Client: The site on this target, a bacterial Rubrerythrin family protein, poses a mixed chemical problem. Greasy side chains (Phe, Leu, Ile, Trp) sit among charged ones (Glu, Asp, Arg, Lys), so a binder has to cover the first group while answering the second. The binder is a minibinder of 93 residues.
Target sequence: MDKDFTLLMEESTNLELNVADLYLLFNSLFPEDSNFWWELALEEKSHAALIRSGKDFFEPKNQFPHDLLADSLQTLKDINSKLNLLIKKYKDTSPSREEAFNIAFKLENSASELHYQNFMSKETSSRIDNIFKQLNKDDKDHAMRICSYMENHGIPLQSKNG
Starting binder sequence: SKKKEKELKKAKKKVKKYLKKLKKQFKKVDKVDDEDGVIDIFENVIKIERNARKYTSPEVGKLFEKVYNLKEKVLKKLLSKLKKIRKKQKKKQ

Modelled complex:
Amino acid sequence: MDKDFTLLMEESTNLELNVADLYLLFNSLFPEDSNFWWELALEEKSHAALIRSGKDFFEPKNQFPHDLLADSLQTLKDINSKLNLLIKKYKDTSPSREEAFNIAFKLENSASELHYQNFMSKETSSRIDNIFKQLNKDDKDHAMRICSYMENHGIPLQSKNG
Amino acid sequence: SKKKEKELKKAKKKVKKYLKKLKKQFKKVDKVDDEDGVIDIFENVIKIERNARKYTSPEVGKLFEKVYNLKEKVLKKLLSKLKKIRKKQKKKQ
Repeated sequence: MDKDFTLLMEESTNLELNVADLYLLFNSLFPEDSNFWWELALEEKSHAALIRSGKDFFEPKNQFPHDLLADSLQTLKDINSKLNLLIKKYKDTSPSREEAFNIAFKLENSASELHYQNFMSKETSSRIDNIFKQLNKDDKDHAMRICSYMENHGIPLQSKNG
Repeated sequence: SKKKEKELKKAKKKVKKYLKKLKKQFKKVDKVDDEDGVIDIFENVIKIERNARKYTSPEVGKLFEKVYNLKEKVLKKLLSKLKKIRKKQKKKQ
């Protein structure tokens, strides 16, 4: 078993769970957006569970879909450290609604998310790959869903205002 | 508000139906005897959770949490079974 790949799976699972924690915090802070944050949080938890279950069931036969994971452990560790600090900050000093959506949008556009989106868009004959796609069929491209929600609710995208 | 209460009651009923489906999968684990059967149950459990997720909301959250927890129990039992199946396959070789 490749030790680096095991660490990558563990850190990827931590990322999904930390993002879920952030979105559950937003769910509690913004009742008007509660269904939106709840849905995203559940999808992140499902992604974490799928990585963990997939490792146990399929890695011993080299069947785990490697493309599902980002390819840099240090990038994942840096994002997770930043997320932990952000969650601590927001538990003490709540963000504005606009700040919450813009942070989530930036997070979903990180380099680690690109590998997930690439995996979901590829055609494959692998039964195992298709099972992994099936859980996430309707919940890919969180960045697009966040952006669309912001547009529909008049929430400005701060990265364009520079 | 009356429309929202009706939809919430319907959603809870649907989630409870998926809980029953997961309990059936839990029982099926006892009878599985090869890797294809393991993968079938794994796929069914994923499909059941995905379908149940369509009916969840913050108001249904505690009930959906039971779906998630039962899914994890099914997968844990299934993994134990898979390891036994794989050991038998190695001894035949």
What does the starting design do there?

Consultant: Its second and third helices make the contacts. Binder Val38, Phe42, Leu78, Leu79 and Leu82 pack around target Phe57, while binder Asp40 and Glu43 form salt bridges with target Arg127. Farther along helix 2, binder Ile46 meets target Leu135, and binder Arg53 lies by target Leu42 and Glu43. Every structure and every change in binding discussed here is a model's computation, not a laboratory measurement.

Client: Start with K47E + S57F + K71F. Position 47 is on helix 2, 57 in the loop after it, and 71 on helix 3. Good idea or bad idea for binding?

Consultant: Bad idea; predicted binding drops, and the incumbent stays the starting design. Lys47 and Ser57 make only slight contacts, with target Gln134 and Trp38, and their replacements make no steady ones. Phe71 touches target Ala49 as lightly as Lys71 does. Binder Val38 also loses its packing on target Phe57. The new aromatic rings seem to find no greasy partner to repay them, but the three edits come together, so the blame can't be divided.

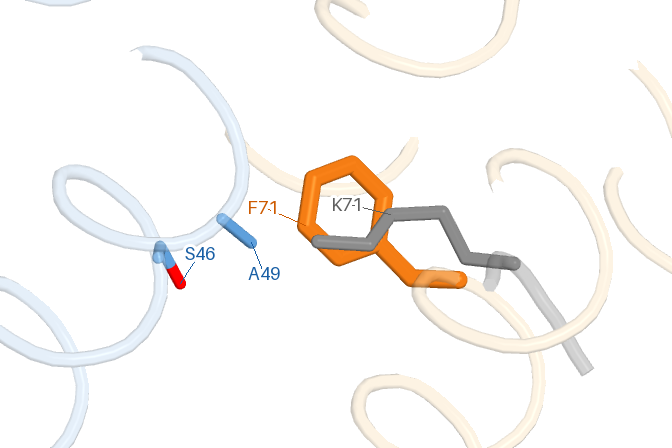
K71F on the binder, near target Ser46 and Ala49, with the old side chain in gray, the new one in orange and the target in blue. Dashes in these pictures mark polar contacts in a single prediction; the discussion ignores those that don't recur across predictions.

Client: Next, T56S, in the loop between helices 2 and 3. Would this variant be a stronger or a weaker candidate for binding the target?

Consultant: Neither; it is predicted to be about equivalent, so Thr56 stays in the incumbent. Thr56 lightly touches target Trp38 and Leu42, whereas Ser56 hydrogen-bonds to Trp38. Elsewhere, binder Glu43 loses its salt bridge with target Arg127, and binder Pro58 its packing on target Asn35. Both side chains are small and carry a hydroxyl, which probably explains the even result.

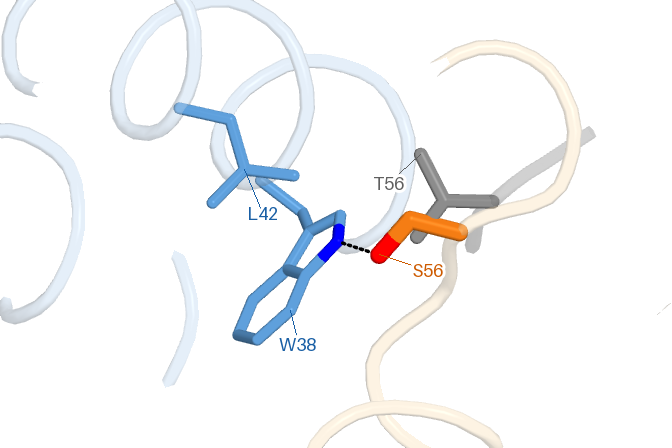
T56S on the binder, beside target Trp38 and Leu42.

Client: Now I39V, on helix 2. Is the interaction with the target likely to be reinforced?

Consultant: No, it is likely left about as it is, and the incumbent keeps Ile39. Ile39 packs on target Arg127 and Ile128. Val39 holds both and also reaches target Phe58. Valine is a little smaller but just as greasy, so the site probably accepts either.

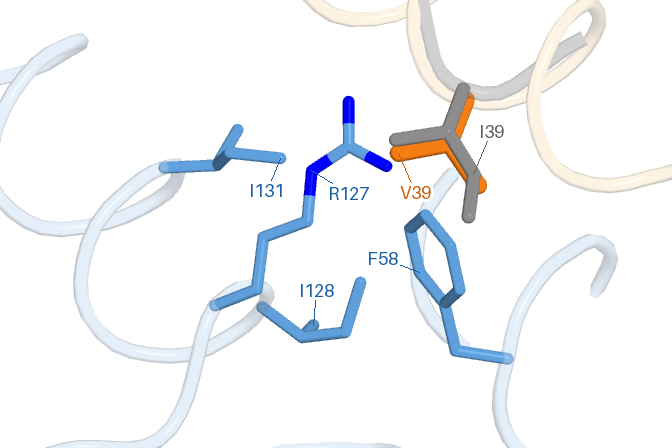
I39V on the binder, with target Phe58, Arg127, Ile128 and Ile131.

Client: If we make E43Q, also on helix 2, do we lose affinity?

Consultant: No, the prediction is that we gain it, and Gln43 enters the incumbent. Glu43 has a salt bridge with target Arg127 and packs on target Ile131; Gln43 keeps only the packing. Elsewhere, binder Arg50 gains a hydrogen bond to target Asn136 and a salt bridge with target Asp139, binder Lys54 pairs with target Asp138, and Pro58 loses target Asn35. A neutral side chain may simply suit the greasy Ile131 better than a charged one.

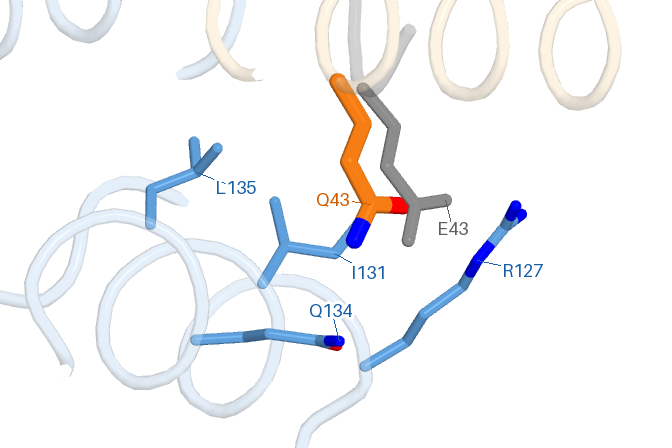
E43Q on the binder, with target Arg127, Ile131, Gln134 and Leu135.

Client: Back to position 39, this time with an acid: I39E. Does this variant bind the target less or more avidly than the incumbent?

Consultant: Far less avidly, by prediction, so Ile39 stays. In the incumbent, Ile39 packs on target Phe58, Arg127 and Ile128. Glu39 keeps Phe58 and forms a salt bridge with Arg127, but loses Ile128. Meanwhile binder Asp36 and Asp40 lose their own salt bridges with Arg127. The likely reason is that a charge replaces a greasy side chain in a greasy spot, and the one salt bridge gained doesn't make up for it.

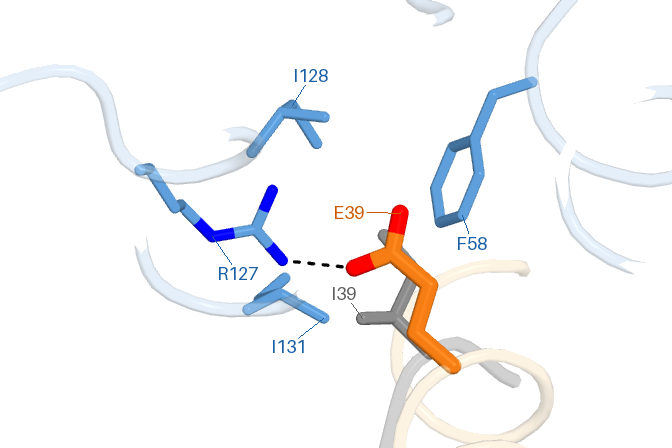
I39E on the binder, with target Phe58, Arg127, Ile128 and Ile131.

Client: I46F, farther along helix 2: good idea or bad idea for binding?

Consultant: Good idea; predicted affinity rises, and Phe46 joins Gln43 in the incumbent. Ile46 packs on target Leu135 alone, while Phe46 packs on Leu135, Ala49, Leu50 and Ser53. Binder Thr56 now packs on target Trp38 too, though Arg50 gives up its contacts with target Asn136 and Asp139. The larger greasy side chain probably gains by covering more of the target.

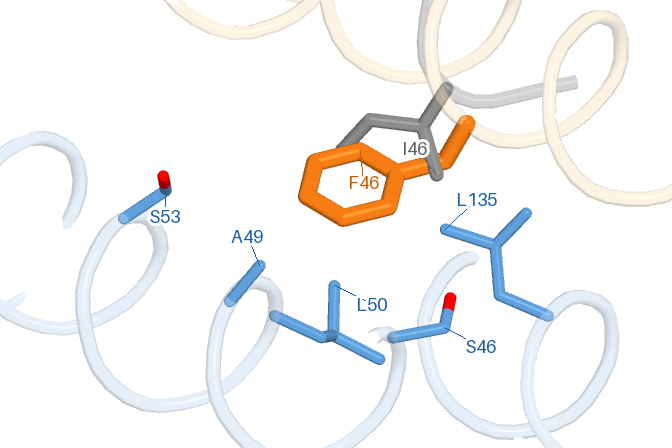
I46F on the binder, with target Ser46, Ala49, Leu50, Ser53 and Leu135.

Client: With Phe46 in place, take I39V again. Would it make a stronger or a weaker candidate?

Consultant: Neither, as far as the prediction shows; the two are about equivalent, and Ile39 remains. Both side chains pack on target Phe58, Arg127 and Ile128. The greasy character is unchanged, which fits the even result.

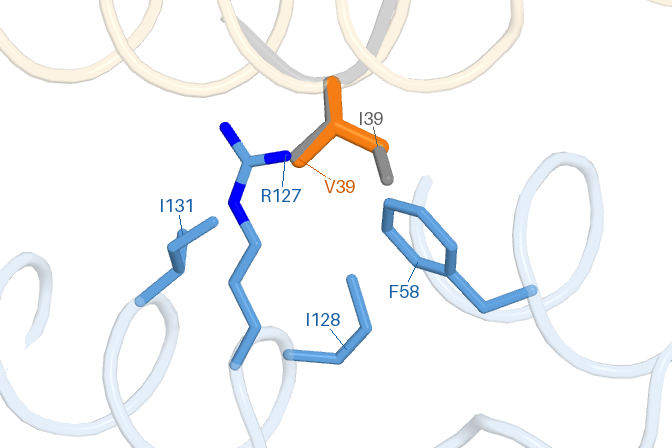
I39V on the binder carrying Phe46, with target Phe58, Arg127, Ile128 and Ile131.

Client: Then D33T + I39V + S57T, which adds two loop positions to that edit. Is the interaction likely to be reinforced?

Consultant: No, it is predicted to stay about as it is, and none of the three edits is kept. Position 33 has no steady contact with the target before or after. Val39 repeats the contacts of Ile39, and Thr57 touches target Asn35 and Trp38 as lightly as Ser57 does. Elsewhere, the backbone of binder Asp36 gains a hydrogen bond to target Arg127, while binder Glu35 loses its salt bridge with target Lys61 and Thr56 its packing on Trp38. These edits change little at the interface itself, which may be why the variant holds level.

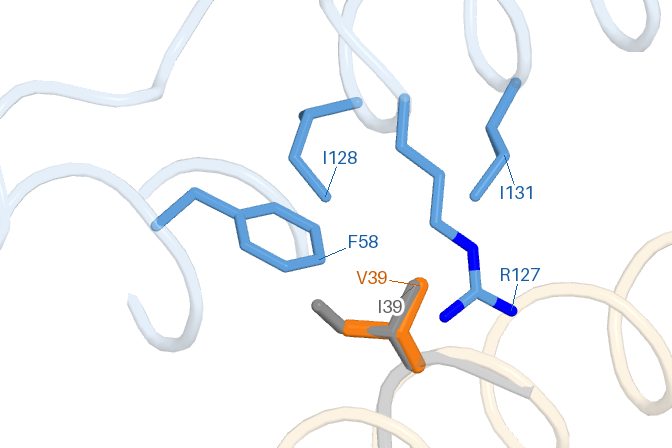
I39V, one of three edits in this variant, with target Phe58, Arg127, Ile128 and Ile131.

Client: T56S once more, now that Thr56 packs on target Trp38. Do we lose affinity?

Consultant: No, predicted affinity is roughly kept, and Thr56 stays. Ser56 exchanges the packing on Trp38 for a hydrogen bond to the same residue. One modest contact seems to stand in for the other.

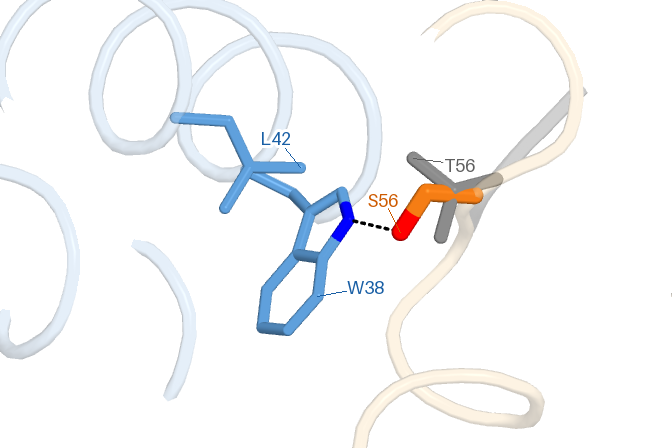
T56S on the binder carrying Phe46, beside target Trp38 and Leu42.

Client: Q43F + K47L + R53I puts three greasy residues along helix 2. Does it bind less or more avidly than the incumbent?

Consultant: More avidly, by prediction, and all three edits are carried forward. Gln43 packs on target Ile131; Phe43 adds Gln134 and Leu135. Leu47 touches Leu135 as lightly as Lys47 does. Arg53 packs on target Leu42 and Glu43, hydrogen-bonds to Ser46 and pairs with Asp139. Ile53 gives up both polar contacts and packs on Glu39, Leu42 and Glu43. Added greasy contact probably helps overall, but this variant can't say which edit matters.

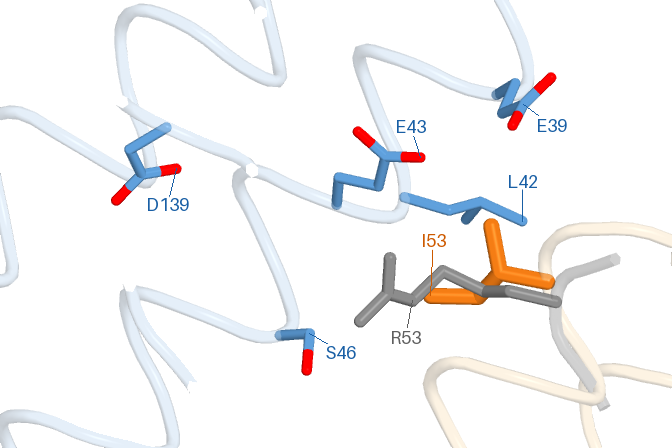
R53I, one of three edits in this variant, with target Glu39, Leu42, Glu43, Ser46 and Asp139.

Client: S57T alone, in the loop: good idea or bad idea for binding?

Consultant: Neither, really; predicted binding holds about steady, and Ser57 stays. Ser57 only brushes target Asn35 and Trp38, while Thr57 packs on Asn35. Binder Pro58 also gains packing on target Ser34 and Asn35. The contacts grow without a clear gain, and they don't explain why.

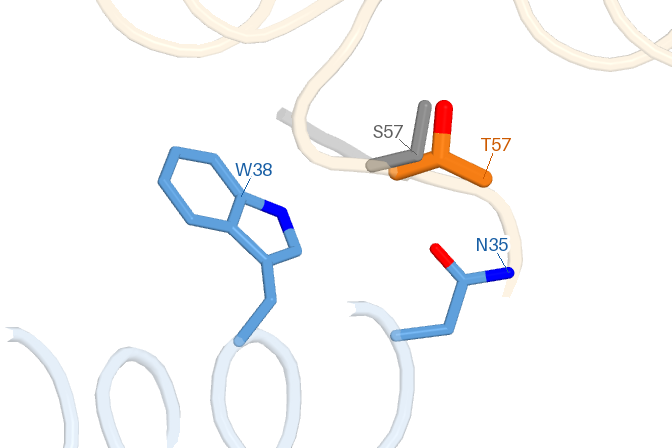
S57T on the binder, with target Asn35 and Trp38.

Client: F43Q returns one of the three greasy positions to glutamine. Stronger or weaker candidate?

Consultant: Neither; the prediction puts it about level, and the incumbent keeps Phe43. Phe43 packs on target Ile131, Gln134 and Leu135. Gln43 packs on Ile131 and hydrogen-bonds to Gln134, while binder Leu47 now packs on Gln134 and Leu135. Leu47 may be making up for the lost ring contacts. Phe43 alone, then, doesn't appear to account for the previous gain.

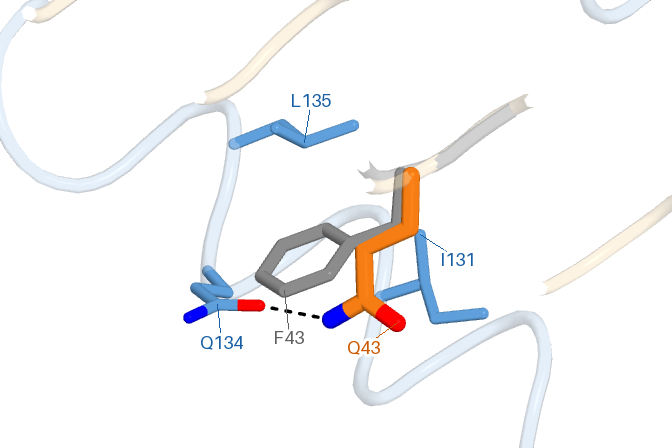
F43Q on the binder, with target Ile131, Gln134 and Leu135.

Client: I39V, with Phe43, Leu47 and Ile53 now alongside. Is the interaction likely to be reinforced?

Consultant: No, it is likely left much as it was, and Ile39 stays. Val39 still packs on target Phe58, Arg127 and Ile128, just as Ile39 does. One greasy side chain again seems to serve as well as the other.

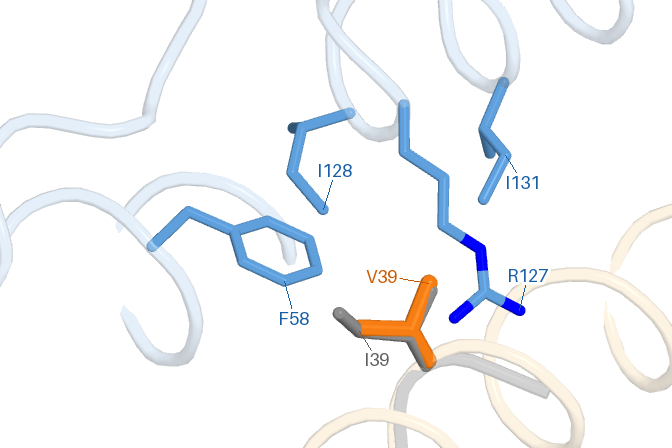
I39V on the binder carrying Phe43, Leu47 and Ile53, with target Phe58, Arg127, Ile128 and Ile131.

Client: And T56S on this same background: do we lose affinity?

Consultant: No, affinity is predicted to be about the same, and Thr56 stays. Thr56 packs on target Trp38; Ser56 only grazes Trp38 and Leu42. Since even this weaker contact costs nothing clear, position 56 probably contributes little.

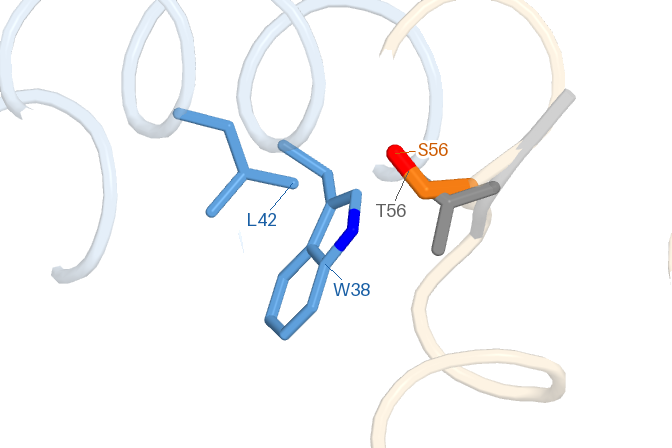
T56S on the binder carrying Phe43, Leu47 and Ile53, beside target Trp38 and Leu42.

Client: K21F + F43Q + R50K touches helix 1 once and helix 2 twice. Less or more avid than the incumbent?

Consultant: About equally avid, by prediction, so none of the three is kept. Position 21 has no steady target contact either way. Gln43 again packs on target Ile131 and hydrogen-bonds to Gln134, with Leu47 packing on Gln134 and Leu135. Arg50 pairs with target Asp138 and hydrogen-bonds to the backbone of Leu135; Lys50 pairs with Asp139 and hydrogen-bonds to the backbone of Lys137. Both side chains at 50 are positive and find an acid, which may be why the swap is tolerated.

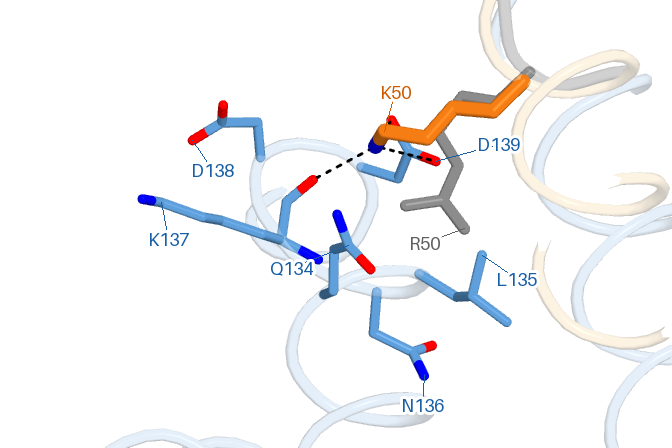
R50K, one of three edits in this variant, with target Gln134, Leu135, Asn136, Lys137, Asp138 and Asp139.

Client: I53N, near the end of helix 2: good idea or bad idea for binding?

Consultant: Bad idea; predicted binding drops, and Ile53 stays. Ile53 packs on target Glu39, Leu42 and Glu43, whereas Asn53 keeps only Leu42. Binder Thr56 loses target Trp38, though binder Phe64 gains it, and the hydrogen bond from Arg50 moves from the backbone of Leu135 to that of Gln134. The likely cause is a smaller, polar side chain where a greasy one is covering the target.

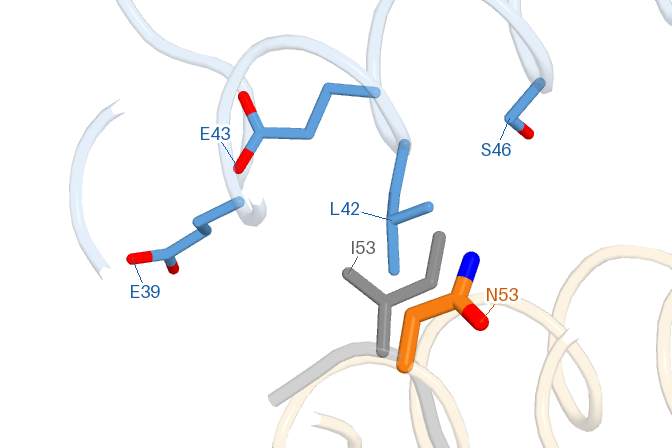
I53N on the binder, with target Glu39, Leu42, Glu43 and Ser46.

Client: Which design stands as the overall best?

Consultant: The incumbent from before that last variant, which differs from the start by E43F + I46F + K47L + R53I. It is predicted to bind far better than the starting design, and its modelled interface is confident. Whether it binds in reality is unknown.
Final binder sequence: SKKKEKELKKAKKKVKKYLKKLKKQFKKVDKVDDEDGVIDIFFNVFLIERNAIKYTSPEVGKLFEKVYNLKEKVLKKLLSKLKKIRKKQKKKQ

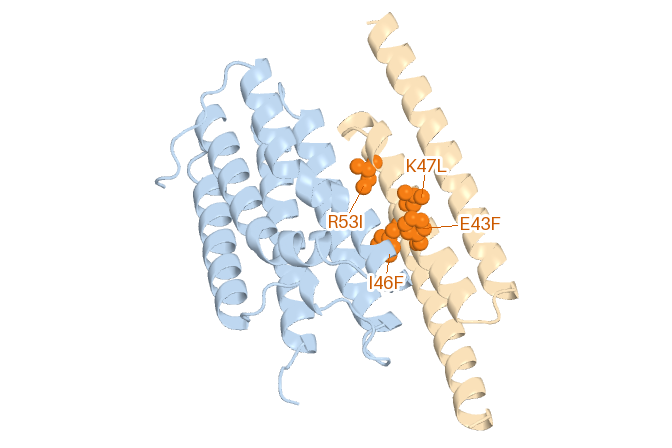
The whole final complex, with the target in pale blue, the binder in pale orange and the side chains that differ from the start as orange spheres.

Client: What does this target want from a binder, then?

Consultant: The predictions favor a greasy face on helix 2. At position 39, Ile and Val serve equally well against target Phe58 and Ile128, and Glu is the edit to avoid. At 46, Phe is favored over Ile, next to target Ala49, Leu50, Ser53 and Leu135. At 43, a neutral side chain is favored over Glu beside target Ile131, with Gln and Phe about level. At 53, Ile is favored over Asn near target Leu42; its advantage over the original Arg is less certain, because that edit arrives with two others.

Client: And the remaining positions?

Consultant: At 50, Arg and Lys look interchangeable, each pairing with a target acid, though Lys is seen only in combination. Thr or Ser does equally well at 56 and at 57. Position 47 is unresolved, since Glu and Leu each appear there only alongside other edits. Binder Val38, Phe42, Leu78, Leu79 and Leu82 around target Phe57, and Asp36 and Asp40 at target Arg127, are never varied, so keeping them rests on their contacts alone. Overall, the predictions favor greasy side chains against the target's greasy patches and charges where an opposite charge is in reach. They disfavor an acid at 39 or a small polar residue at 53.